The starting design is a 70-residue helical minibinder against a tetratricopeptide TPR_2 repeat protein from Cyanobacteriota.

Target sequence, possibly one domain of the protein: MDLNPANVRAWINQGVTFREMGLYDLAVENFDIAGIIGNSLHERIYAERGRAYHLRGDWNCAVADYQNALELLALQPNLINYQQKVQSWLDELLDPSKNFLD

Starting binder: MPSEEVEEVTSEIFEKIVGDEERQERIGRNITEEDRQRIEELFEALKRGEKSVEEVIEEITEILEEVLRR

This is the structural model for those sequences.
């Protein structure tokens, strides 16, 4: 197992790049790899994978990932800005006014 | 869980787009849900052993080139 945090961060960053391009399957695969090879940044891995699931339309997986991320972030008050961003993503998904169901 | 084959596919595709912000932006702007479903099916075929790493890389590359031509 590669314990170098830079390698974990590199896989996360590749995943984010793919997600921003709309390549959600590639993004999820990168986030999964980050989670297997590392023992750090799990709150970020969950949050960013949750966003990829959300945008792909896998809402149950997205909710589960967001909730896991927020649980870990609750233990890290120095990451309040990131916590608020992840909460806004979850709120967006759960907001019935988003015209997904209107 | 991800296999070495999945890792190789994602890395090879990333190498085709890294450093080319115009291609990245055009793909993001033009990709459709149908394109995403085709890519998803390729990863499923890879995981089931129905397609090789090389075949999946080539087919994803063709999908992205089609998107870029739009």
């Amino acid at each position: 197992m590669d314990l170098n945090p830079a390698n974990v961060r590199a896989w996360i960053n590749q995943g984010v790049t793919f997600r921003e391009m709309g390549l959600y399957d590639l993004a999820v695969e990168n986030f999964d790899i980050a989670g297997i090879i590392g023992n750090s940044l799990h709150e970020r891995i969950y949050a960013e994978r949750g966003r990829a699931y959300h945008l792909r339309g896998d809402w149950n997986c997205a909710v589960a990932d967001y909730q896991n991320a927020l649980e870990l972030l609750a233990l890290q008050p120095n990451l309040i800005n990131y916590q608020q961003k992840v909460q806004s993503w979850l709120d967006e998904l759960l907001d019935p006014s988003k015209n997904f169901l209107d | 869980m991800p296999s070495e084959e999945v890792e190789e596919v994602t890395s090879e595709i990333f190498e085709k787009i890294v450093g080319d912000e115009e291609r990245q932006e055009r793909i993001g702007r033009n990709i459709t849900e149908e394109d995403r479903q085709r890519i998803e099916e390729l990863f499923e075929a890879l995981k089931r052993g129905e397609k090789s790493v090389e075949e999946v890389i080539e087919e994803i590359t063709e999908i992205l080139e089609e998107v870029l031509r739009r």

The binder's first helix lies across the target's W11, F18, L26 and I33. Helix 2 meets target M21, while the following loop and helix 4 touch target L23. Helix 3 runs along the target from G22 to E29, where binder K47 forms a salt bridge. All structures and outcomes here are computed, and none has been checked by experiment.

## Design 1

What does F14K+Q24I+I31W do? Binder F14 rests on target Q14, T17 and F18, binder Q24 on target M21, and the binder's loop residue I31 on target L23.

Prediction: A large loss, with no reliable placement of the binder. Putting a charge into the aromatic contact at position 14 is a plausible cause, though the other replacements may contribute.

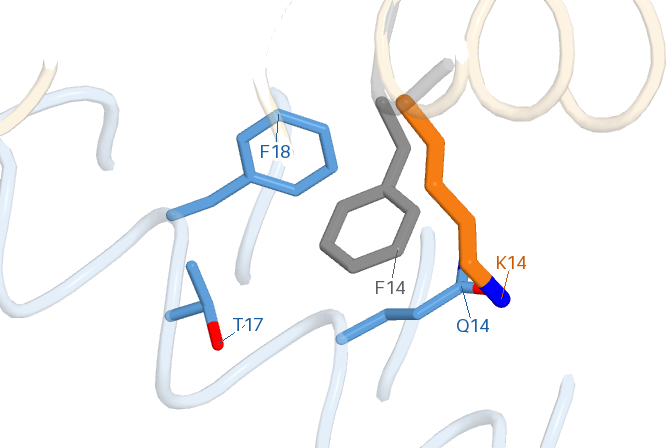
Overlay of F14K near target Q14, T17 and F18, with the old side chain gray, the new one orange and target residues blue. Dashes in these pictures mark polar contacts in a single prediction; the description keeps to bonds found in a majority of the models.

## Design 2

In helix 1, binder V6 leans against target E29. How does V6L fare?

Prediction: It comes out far behind. Leucine only grazes target E29 and I33, suggesting that the shorter, beta-branched valine fits this spot better.

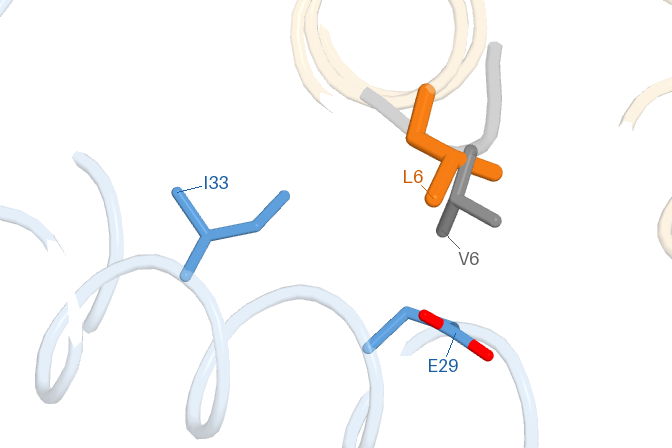
V6L beside target E29 and I33.

## Design 3

What follows from E7D+I27T+R36Y? Binder E7 lies against target W11 and I33, and binder I27 against target M21. In helix 3, R36 touches target Y24 and hydrogen-bonds to the backbone of target G22.

Prediction: The design is much less likely to bind, by the model, and finds no dependable pose. Two shortened side chains and the removal of arginine's hydrogen-bonding group could each play a part.

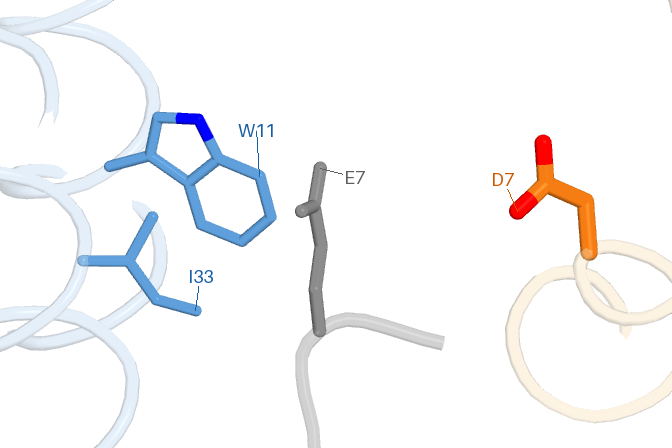
Overlay of E7D near target W11 and I33.

## Design 4

Binder V6 contacts target E29, binder I13 target F18, and binder F43 target L26 and E29. What happens with V6R+I13Y+F43K?

Prediction: The set is predicted to destabilize the complex greatly, leaving the binder's position uncertain. Positive charges near target E29 may not make up for lost nonpolar packing.

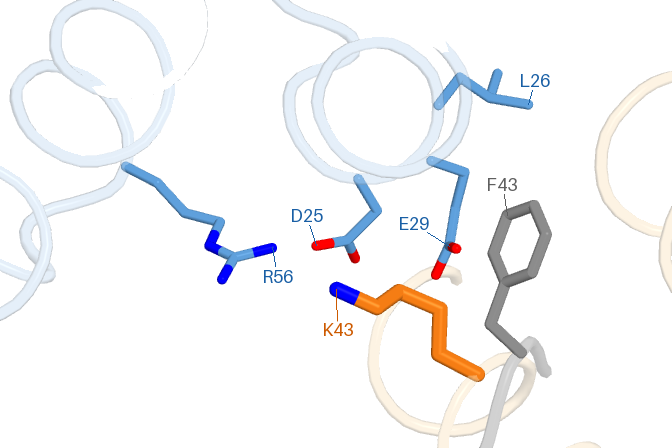
Overlay of F43K near target D25, L26, E29 and R56.

## Design 5

What does F43L do, replacing the helix 3 ring that lies on target L26 and E29?

Prediction: A gain, making this the best design so far. Leucine sits against target D25 and L26, while binder T10 loses its firm contact with target L26. A smaller side chain that remains hydrophobic may let helix 3 settle more comfortably.

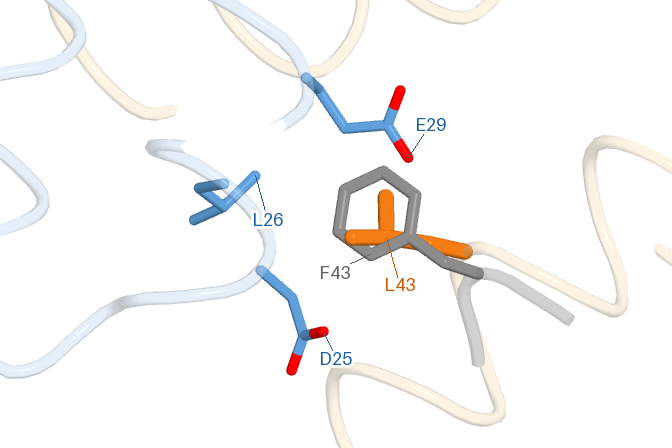
F43L beside target D25, L26 and E29.

## Design 6

With F43L carried forward, binder T10 in helix 1 only brushes target W11, F18, L26, E29, N30 and I33. How does T10S compare?

Prediction: It falls far behind, and no convincing pose emerges. Serine lacks just one methyl group, so threonine may fill a space where several light contacts add up.

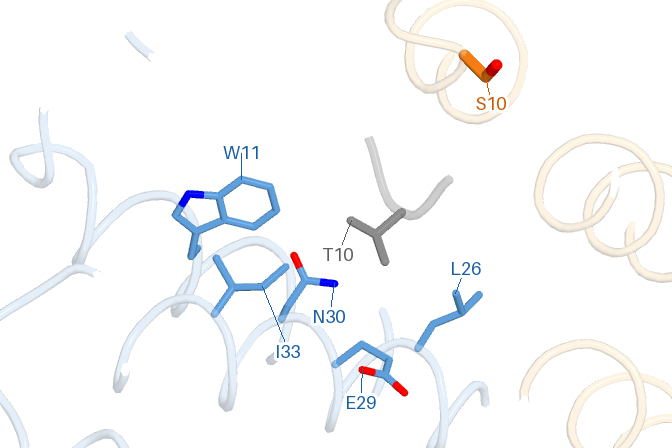
Overlay of T10S near target W11, L26, E29, N30 and I33.

## Design 7

What is the effect of S3L+G28A+E33R? Binder S3 and E33 have no lasting target contact, and G28 in helix 2 skims target M21.

Prediction: A large loss. The binder adopts another pose, with its A28 against target M21 and the other two new residues unengaged. The added methyl may crowd a close approach, but its effect is not isolated.

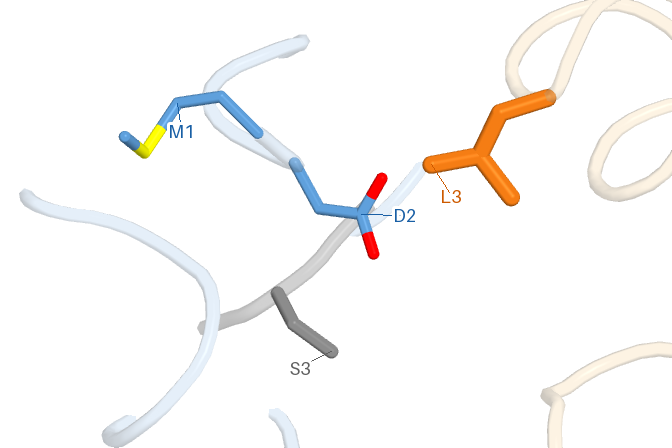
Overlay of S3L near target M1 and D2.

## Design 8

Binder S11, in helix 1, lightly touches target W11 and Q14. What does S11T change?

Prediction: Essentially nothing, and it is not kept. Threonine makes the same faint contacts, so this position seems to have room for a methyl group without needing it.

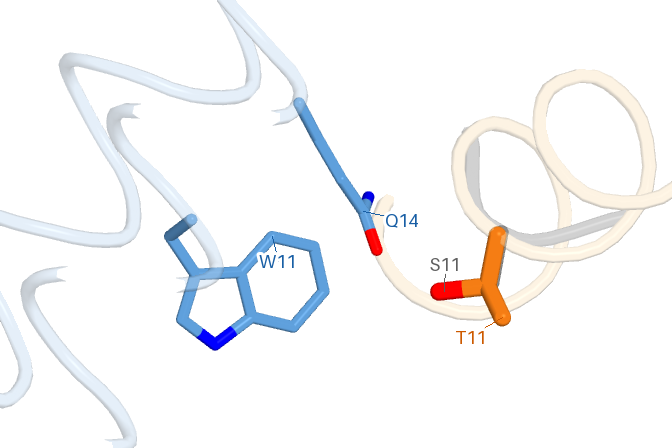
S11T beside target W11 and Q14.

## Design 9

How does I13W+I17V+E40R fare? In helix 1, I13 and I17 touch target F18 and M21 respectively. In helix 3, E40 lies against the similarly charged target D25.

Prediction: Binding becomes much less likely, by the model. In a different pose, binder R40 forms a salt bridge with target D25 and touches target E29, binder W13 meets target Q14, and binder V17 has no steady partner. The new charge pair apparently cannot offset the disturbed hydrophobic packing.

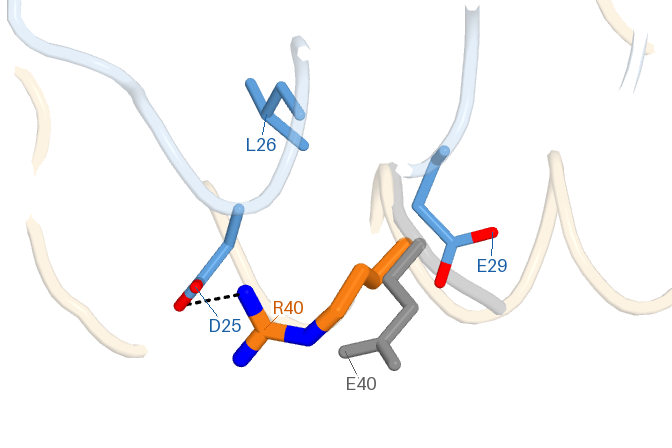
Overlay of E40R near target D25, L26 and E29.

## Design 10

The binder's loop residue V18 makes no steady contact, its Q24 meets target M21, and its L43 meets target D25 and L26. What comes of V18L+Q24W+L43V?

Prediction: It comes out far behind, without a trustworthy pose. Tryptophan may be too bulky beside target M21, or valine too short to reach target L26.

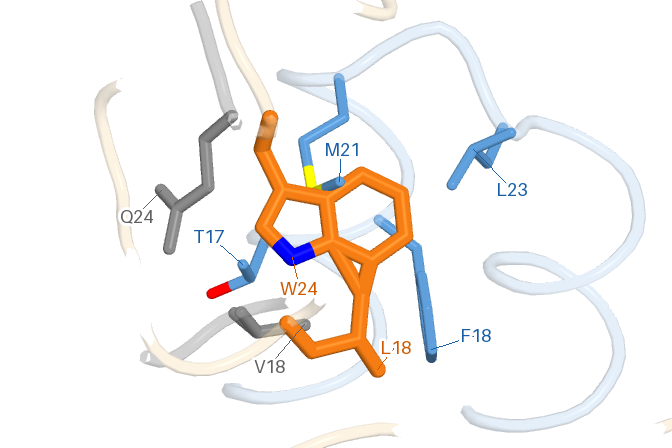
Overlay of Q24W and V18L near target T17, F18, M21 and L23.

## Design 11

What about S11T+Q24I+E40G? Binder S11 grazes target W11 and Q14, binder Q24 rests on target M21, and binder E40 adjoins target D25.

Prediction: About level, so the best design so far stands. Binder T11 and I24 keep the earlier contacts, while G40 hardly reaches target D25. Relief from charge repulsion might be canceled by lost packing or by glycine's flexibility.

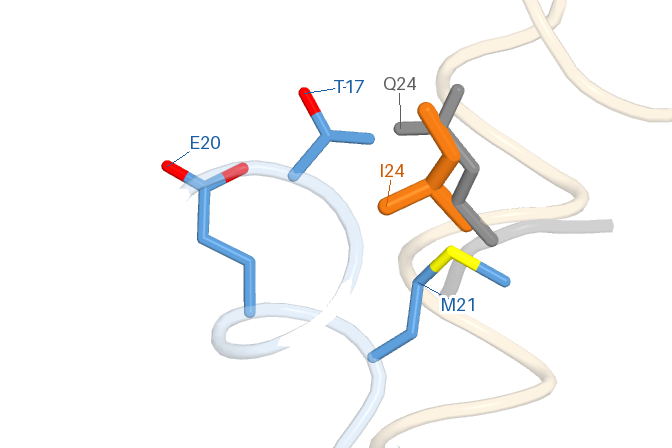
Q24I beside target T17, E20 and M21.

## Design 12

Binder V6 touches target E29, binder F14 covers target Q14, T17 and F18, and binder I31 meets target L23. How does V6R+F14L+I31H compare?

Prediction: A loss. The binder sits differently, with R6 disengaged, L14 on target A10 and Q14, and H31 on target M21. Giving up these positions' hydrophobic contacts with target F18 and L23 probably contributes.

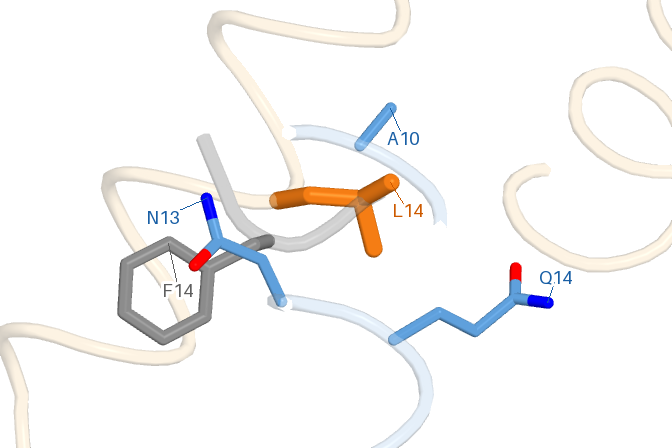
Overlay of F14L near target A10, N13 and Q14.

## Design 13

What does I13L do to the helix 1 residue that lies against target F18?

Prediction: No appreciable change, and isoleucine stays. Leucine contacts target L26 instead, apparently trading one hydrophobic contact for a comparable one.

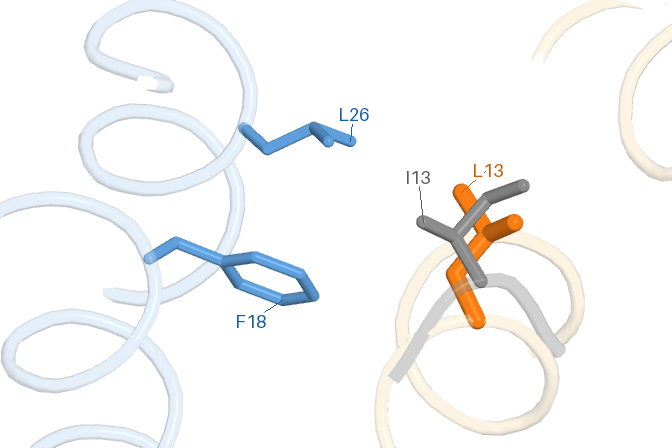
I13L beside target F18 and L26.

## Design 14

In helix 2, binder I27 presses on target M21. What happens with I27V?

Prediction: The replacement is predicted to destabilize the complex severely. The pose shifts, valine holds no steady contact, and binder I17 also loses target M21. Isoleucine's extra carbon seems to provide the reach that seats this part of the binder.

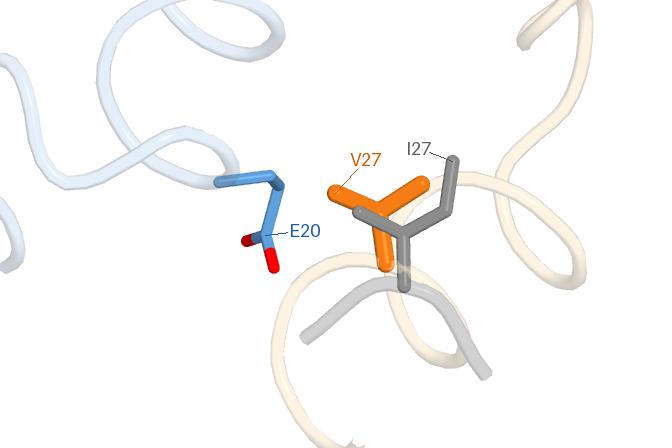
Overlay of I27V near target E20.

## Design 15

How does S3L+S11T+V18G fare? Binder S3, at the start of helix 1, and V18, in the loop after it, lack steady contacts. Binder S11 brushes target W11 and Q14.

Prediction: It comes out ahead and becomes the best design so far. Binder L3 now lies on target I33 and I36, while T11 keeps its light contacts and G18 has none that last. The gain comes even though binder I17 loses target M21 and binder E44 approaches the like-charged target E29. Leucine covering a hydrophobic patch is a likely reason, since S11T alone is neutral, but V18G may also matter.

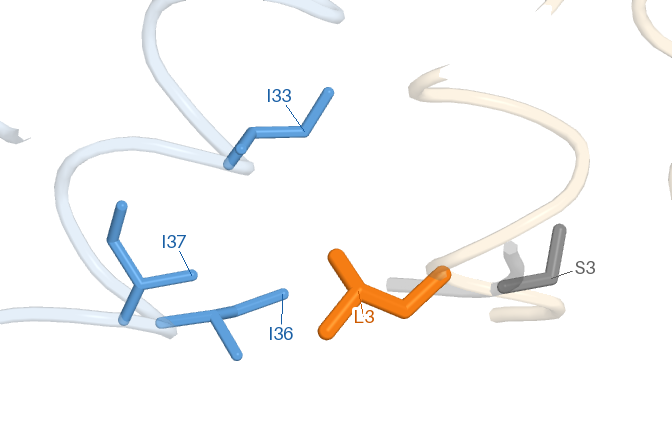
S3L beside target I33, I36 and I37.

## Design 16

With S3L+S11T+V18G carried forward, binder L43 still touches target D25 and L26. What does L43F, a return to the starting residue, do?

Prediction: A large loss. Phenylalanine keeps only target L26, although binder T10 regains that residue and binder E44 is no longer close to target E29. Leucine is thus favored in two backgrounds, probably for its shape.

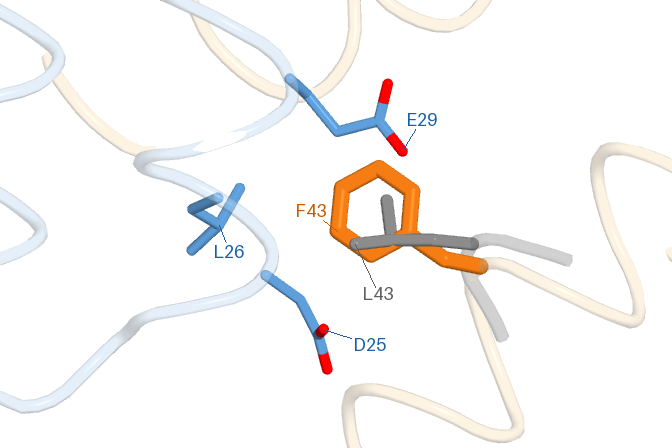
L43F beside target D25, L26 and E29.

## Design 17

What follows from T11H+F14E+R36L? Binder T11 skims target W11 and Q14, binder F14 covers target Q14, T17 and F18, and binder R36 engages target Y24 and the G22 backbone.

Prediction: The design is far less likely to bind, by the model, which cannot place it with confidence. Glutamate brings charge to a largely nonpolar contact, and leucine's side chain cannot make arginine's hydrogen bond. Either could be costly.

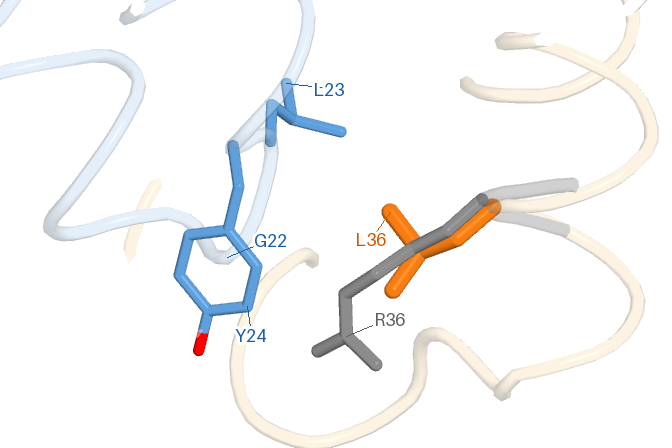
Overlay of R36L near target G22, L23 and Y24.

## Design 18

Binder E7 lies on target W11 and I33, binder G28 grazes target M21, and binder L43 meets target D25 and L26. What does E7F+G28I+L43W do?

Prediction: It lands far behind. Binder F7 contacts target D2 and W11, binder I28 target E20 and M21, and binder W43 target L26 and E29. However, binder I31 loses target L23, and binder R36 leaves target Y24 and moves its hydrogen bond from the backbone of target G22 to that of M21. The added bulk seems to displace existing contacts as it makes new ones.

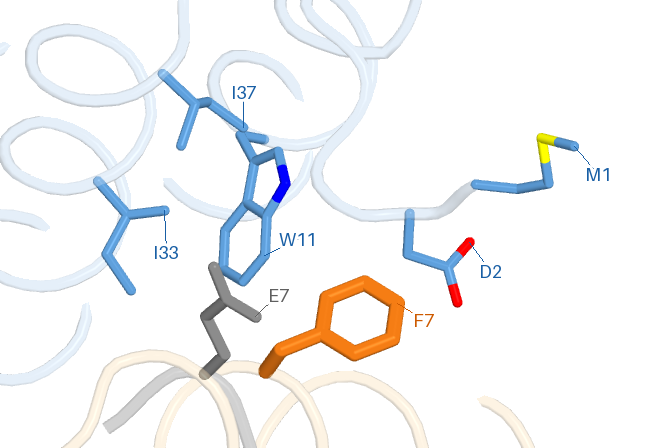
E7F beside target M1, D2, W11, I33 and I37.

## Which design is best overall?

Design 15, carrying S3L+S11T+V18G+F43L, comes out far ahead of the starting design in the prediction, and its interface is modelled with confidence.

Its sequence: MPLEEVEEVTTEIFEKIGGDEERQERIGRNITEEDRQRIEELLEALKRGEKSVEEVIEEITEILEEVLRR

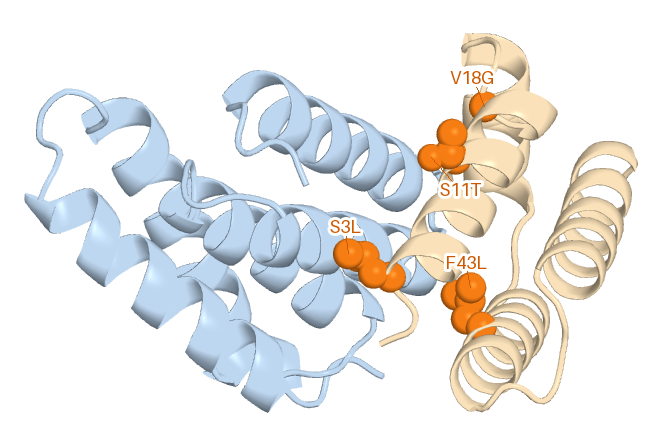
The final complex, with the target pale blue, the binder pale orange and side chains that differ from the start as orange spheres.

## What does this target want from a binder?

The predictions favor closely fitted hydrophobic side chains: binder L3 on target I33 and I36, binder I13 and F14 around target F18, binder I27 on target M21 and L23, binder I31 and L64 on target L23, and binder L43 on target D25 and L26. Single replacements give the clearest evidence, favoring valine over leucine at binder position 6, threonine over serine at 10, isoleucine over valine at 27, and leucine over phenylalanine at 43. Position 13 accepts isoleucine or leucine, and position 11 serine or threonine.

Long polar side chains complete the modelled interface. Binder E7 lies along target W11 and I33, binder R36 hydrogen-bonds to the target's G22 backbone, and binder K47 pairs with target E29, though none is tested alone.

The predictions disfavor designs that put charge at binder positions 6, 14 or 43, or add several bulky residues at once, although that evidence comes from combined replacements. Neither design that removes the like charge near target D25 comes out ahead. Overall, the model appears to reward fit, and a single methyl group can change the predicted outcome greatly.